# Reading the interface of a minibinder against a rubrerythrin family protein

The target is a bacterial protein of the rubrerythrin family, or possibly one domain of it. The site spans two helical stretches and an adjoining loop, where leucines and aromatic residues lie among glutamates.

Target sequence: MSEKTSENLHAAYEGESKAVVRLKVFAEKAEEEGYPEVARLFRAISESEAIHARNNLRLLDVVKDTETNLSESFARETKVAAVGYGSFIPVAESEGNGKAVTMFTWARDVEEVHAGLYEKALEHLLAEELPTYYICGVCGYVSDGSLPDRCPVCGAPADRFFTQE

Starting binder, 80 residues: SEEKAKKEFEKLKEKLKKAKTKKEIAKAIAEFFFKVGVNALRQMLPLKEGLKNGKYKNADELVAAVREAYLKALEAQRRQ

In silico complex, binder last:
Amino acid sequence: MSEKTSENLHAAYEGESKAVVRLKVFAEKAEEEGYPEVARLFRAISESEAIHARNNLRLLDVVKDTETNLSESFARETKVAAVGYGSFIPVAESEGNGKAVTMFTWARDVEEVHAGLYEKALEHLLAEELPTYYICGVCGYVSDGSLPDRCPVCGAPADRFFTQE
Amino acid sequence: SEEKAKKEFEKLKEKLKKAKTKKEIAKAIAEFFFKVGVNALRQMLPLKEGLKNGKYKNADELVAAVREAYLKALEAQRRQ
């Protein structure tokens, strides 16, 4: 595959992936403002973008076997927490942006939790146990197997969690 | 490192001698691979099947199986 087409596939994948999240947030706003018909449109287009992103990702040959994908995902999680968000926090503090400090701190703490989830996943594999994950809808914290009374990262109550299978 | 792996194998052996359930065994093995920093997901499949089928008679047999998986995972990692 040519270098230019590979660059274009990466650009398309990135833009499509960003649109998935952006459109879901636009749908939430449309619901809040009383435009459920427009919210439906935003969600439908978000799904369309997810399909495009998936197809482009597969052409980039970055979907490997599960062992490779797991290793790369774990390495990325540790890099994002330590190098990414960890480096953003002092800058936001020096700028006096308390909301950004909070968001970056939550993200860092959540990403650090992800590392332990990878170890627990190996345990589940060997024990033949399918886990239930509970996700905090406020900060993205993931609990393996139990619903906490409050999110240990952001303090949100249990009714803000949802499950993922 | 070889020194770190040797220490982690000794810890694994002690944990497996005390383990009474498949879950305790699974936890000890998962901790071992996580601490030695080797991605052994593919090599864990034979371990999973062996545990399921009662292949391992004692802790020493299980440690030997984990050692084999570890060495295979190291070899696979170095070829990449």

Initially, the binder's helices 2 and 3 lie mainly against the target segment from E119 to E128, while the loop between them reaches the area around target E67. All structures and outcomes here are computed, and none has been measured. Each design makes a substitution in the parent, the best design so far, and is compared with it.

## 1. L41->F

Binder L41 sits in the loop and touches target T66, E67 and L70. Replacing it with phenylalanine is predicted to stabilize the complex, and this design becomes the parent.

The ring contacts target L70, S71, F74, Y118 and L122, probably filling a hydrophobic groove between the helices. Binder N39 moves its hydrogen bond from the backbone of target E67 to that of S71, and binder F33 now reaches target L122.

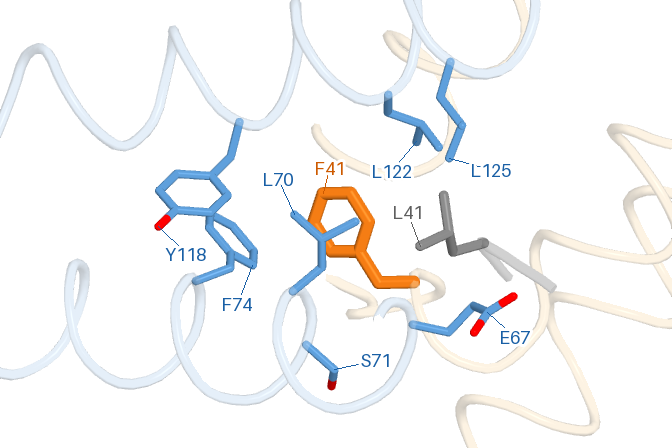
L41->F, with the old side chain in gray, the new one in orange, and target residues including L70, F74, Y118 and L122 in blue. The close-ups each come from a single predicted structure, whose polar contacts are dashed; the discussion ignores those that don't recur across predictions.

## 2. L51->T

In binder helix 3, L51 rests against target L126. Threonine here is predicted to destabilize the complex greatly, so leucine stays.

The binder can no longer be placed reliably, leaving no new contacts to interpret. A shorter, more polar side chain may cover the target leucine poorly.

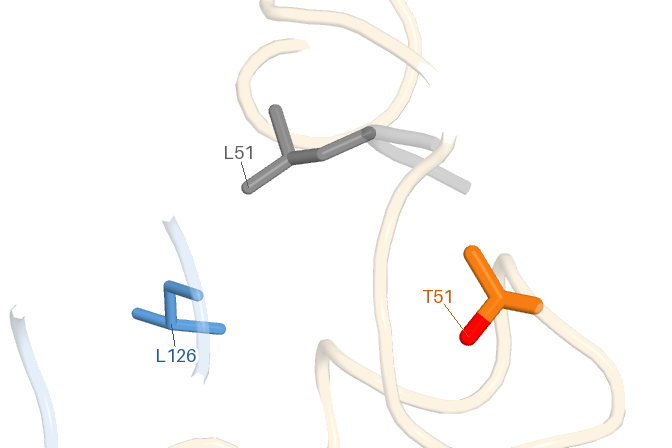
L51->T laid onto the parent's pose, beside target L126.

## 3. F34->R

Binder F34, in helix 2, touches target E119 in the parent. The change to arginine is predicted to stabilize the complex and is carried forward.

R34 touches the same glutamate. No salt bridge is seen, but a positive side chain plausibly suits this acidic neighbor better than a nonpolar ring does.

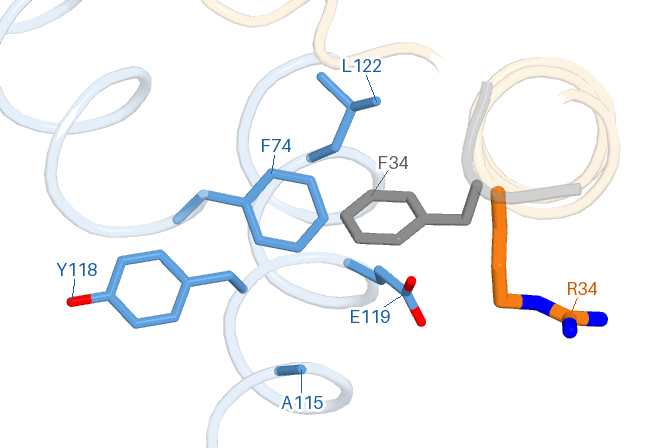
F34->R with target F74, A115, Y118, E119 and L122.

## 4. R42->K

Binder loop residue R42 hydrogen-bonds to target T68 and lies against T68 and S71. Lysine is predicted to destabilize the complex, and the parent keeps arginine.

K42 touches target E67 and S71 but lacks the hydrogen bond. Since both side chains are positive, the difference probably lies in arginine's reach and hydrogen-bonding geometry.

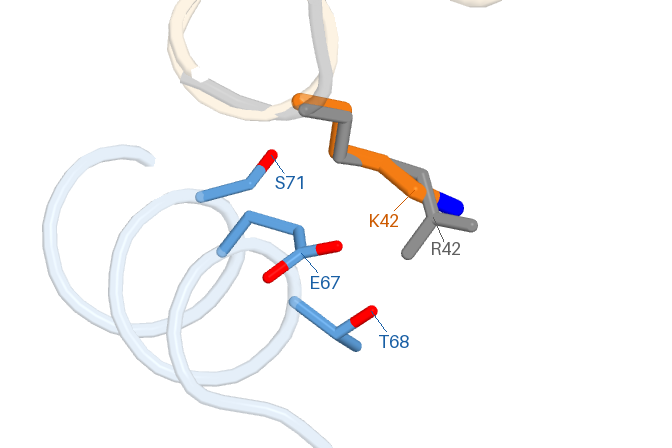
R42->K with target E67, T68 and S71.

## 5. N39->F

Also in the binder loop, N39 hydrogen-bonds to the backbone and side chain of target S71 and touches target F74. With phenylalanine, the prediction is a large destabilization, so N39 remains.

F39 contacts target L70, S71, F74 and L122, while binder A30 and F33 both lose L122. The ring cannot replace the hydrogen bonds, and it may compete for the groove that binder F41 already occupies.

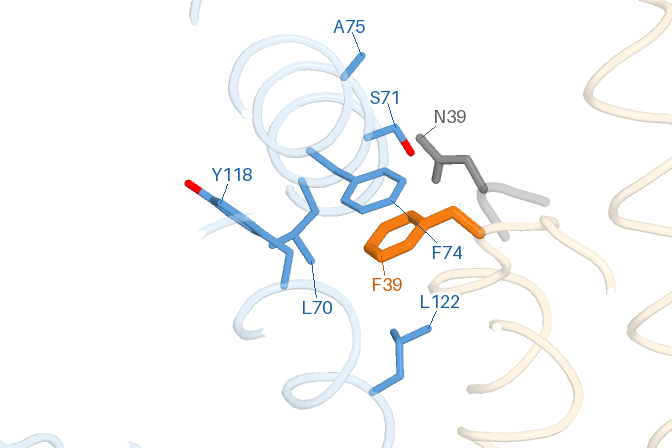
N39->F with target residues including L70, S71, F74 and L122.

## 6. F41->I

Binder F41 reaches from the loop to target L70, S71, F74, Y118 and L122. Exchanging it for isoleucine is predicted to destabilize the complex sharply, and the ring is retained.

I41 misses target F74 and Y118, and binder N39 loses its bond to the backbone of target S71. Phenylalanine has now outperformed both leucine and isoleucine, suggesting that size and aromatic shape matter beyond hydrophobicity.

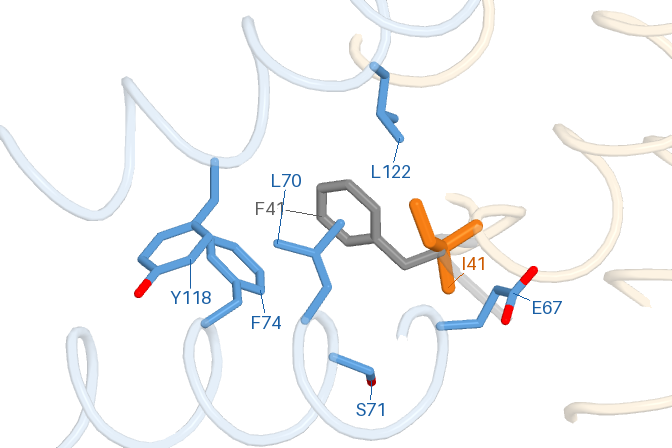
F41->I with target residues including L70, S71, F74, Y118 and L122.

## 7. K48->F

K48, in binder helix 3, lies against target L125 and E128. Phenylalanine is predicted to destabilize the complex severely and is not kept.

No dependable binding arrangement emerges. Lysine may suit this spot because it offers a hydrocarbon stem to the leucine and a positive tip to the glutamate.

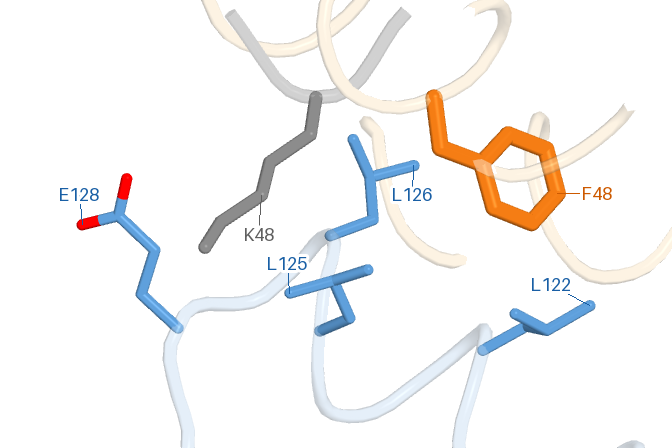
K48->F with target L122, L125, L126 and E128.

## 8. A26->M

Binder A26, in helix 2, contacts target E123, L126 and A127. A much less stable complex is predicted with methionine, so the parent stands.

The binder's placement becomes uncertain. A likely explanation is that helix 2 approaches the target too closely here to admit a long side chain.

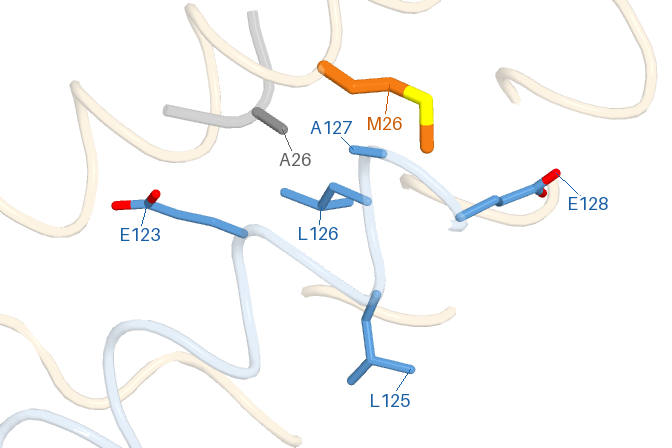
A26->M with target residues including E123, L126 and A127.

## 9. K48->I

This design puts isoleucine in place of binder K48, the helix 3 neighbor of target L125 and E128. It is predicted to destabilize the complex greatly, and lysine stays.

The modelled arrangement is again unreliable. Aromatic and branched hydrophobic residues both fare poorly here, which points to a need for lysine's charge or flexibility.

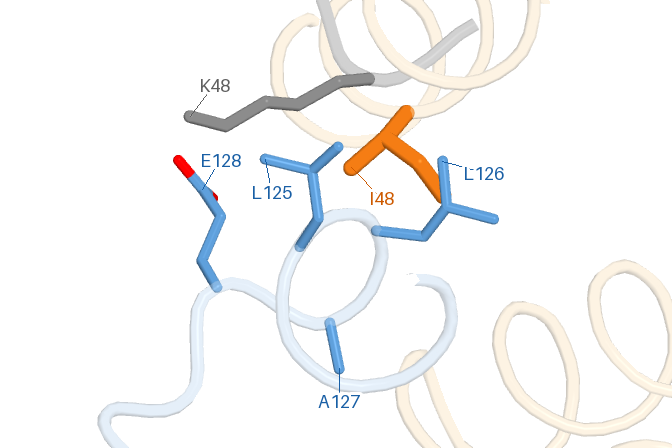
K48->I laid onto the parent's pose, with target L125, L126, A127 and E128.

## 10. L45->K

Binder L45, in helix 3, touches target E67. Lysine is predicted to stabilize the complex, and it joins F41 and R34 in the parent.

K45 still touches target E67, without a modelled salt bridge, while binder K48 loses its close packing against target E128. As at binder position 34, the gain may come from bringing positive charge near an acidic residue.

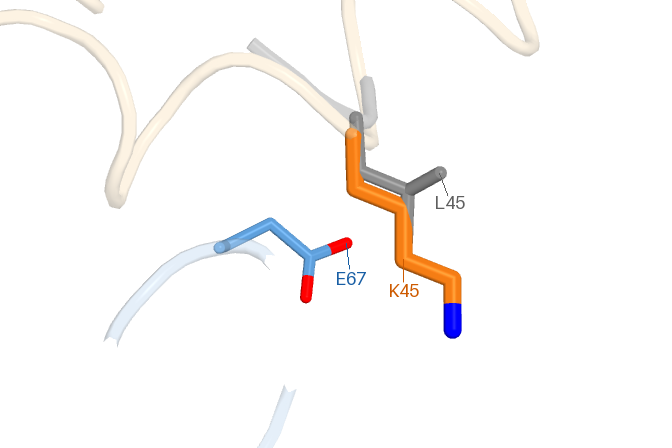
L45->K beside target E67.

## 11. L47->V

L47, in binder helix 3, only grazes target L126. Valine is predicted to destabilize the complex strongly, leaving the parent unchanged.

V47 makes no consistent contact with the target. Binder M44 loses target L125, and binder L51 loses target L126. Leucine may help position these neighbors, and valine is also less favorable in a helix.

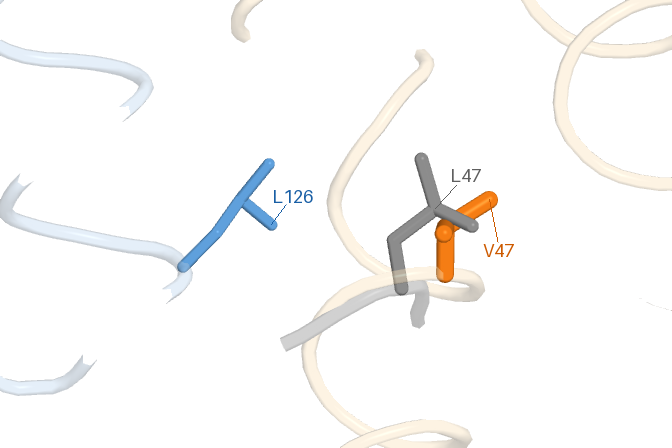
L47->V beside target L126.

## 12. A30->R

Binder A30, in helix 2, sits against target L122 and E123. Arginine brings a large predicted destabilization and is discarded.

The prediction cannot settle on a placement for the binder. Although a glutamate is close by, there is probably too little room for arginine to benefit from it.

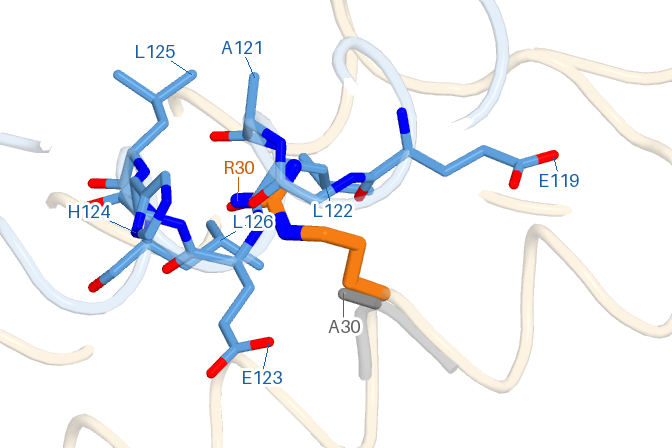
A30->R laid onto the parent's pose, with target residues E119 through L126.

## 13. A30->L

The same binder alanine, next to target L122 and E123, now becomes leucine. This substitution is also predicted to destabilize the complex greatly, so A30 remains.

L30 touches target L122 and L126. However, binder F33 loses target L122, binder R34 loses target E119, and binder N39 loses its bond to the backbone of target S71. Bulk at this position, whether charged or nonpolar, seems to displace helix 2.

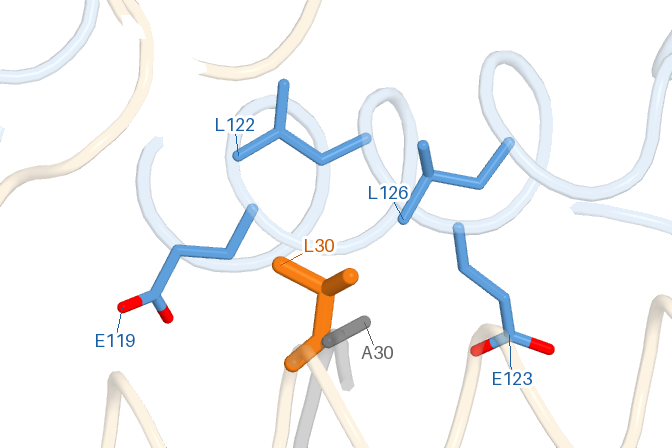
A30->L with target E119, L122, E123 and L126.

## 14. L47->Q

Glutamine replaces binder L47, the helix 3 residue that lightly brushes target L126. The complex is predicted to be far less stable, and leucine is kept.

Q47 has no persistent target contact. Among other shifts, binder K45 gains a salt bridge to target E67, but binder F41 loses target Y118 and binder M44 again loses target L125. Together with the valine result, this suggests that L47 supports the shape of the binding face.

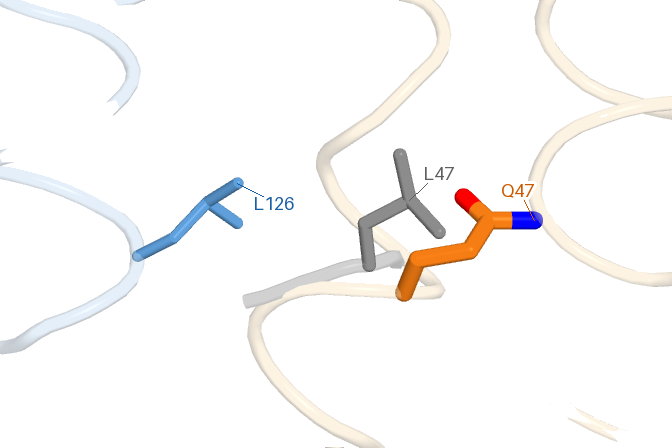
L47->Q beside target L126.

## 15. L51->E

Binder L51, which meets target L126 from helix 3, becomes glutamate. The substitution is predicted to destabilize the complex severely and is not adopted.

E51 makes no lasting target contact. Binder K48 regains its packing against target E128, while binder A26 loses target E123. As with threonine, the likely cost is lost hydrophobic cover for target L126, perhaps compounded by negative charge near an acidic surface.

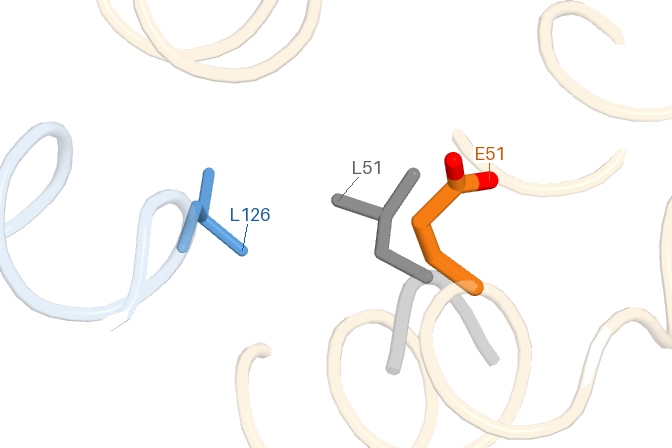
L51->E beside target L126.

## What this target wants from a binder

The best design carries L41->F/F34->R/L45->K, which together are predicted to stabilize the complex greatly relative to the start. Its interface is modelled with confidence.

Final sequence: SEEKAKKEFEKLKEKLKKAKTKKEIAKAIAEFFRKVGVNAFRQMKPLKEGLKNGKYKNADELVAAVREAYLKALEAQRRQ

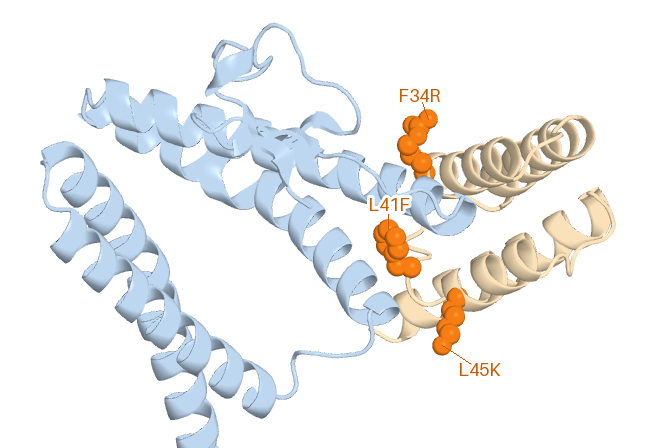
The whole final complex, with the target in pale blue, the binder in pale orange, and the side chains that differ from the start as orange spheres.

In the binder loop, the predictions favor an aromatic F41 among target L70, F74, Y118 and L122. Beside it, they favor N39 for hydrogen bonds to target S71, and arginine over lysine at position 42, which forms a salt bridge to target E72 in the final model.

Along the binder helices, they favor small alanines at 26 and 30, leucine at 51 against target L126, and leucine at 47, apparently as structural support. Positive side chains suit the acidic rim, with binder R34, K45 and K48 meeting target E119, E67 and E128, respectively. Binder K22, K23 and K52 add salt bridges to target E128 or E129, and binder M44 covers target leucines, though these positions were never varied.

The predictions argue against bulk at binder positions 26 and 30, hydrophobic replacements for N39 or K48, an aliphatic residue at 41, and shorter or polar replacements for L47 and L51.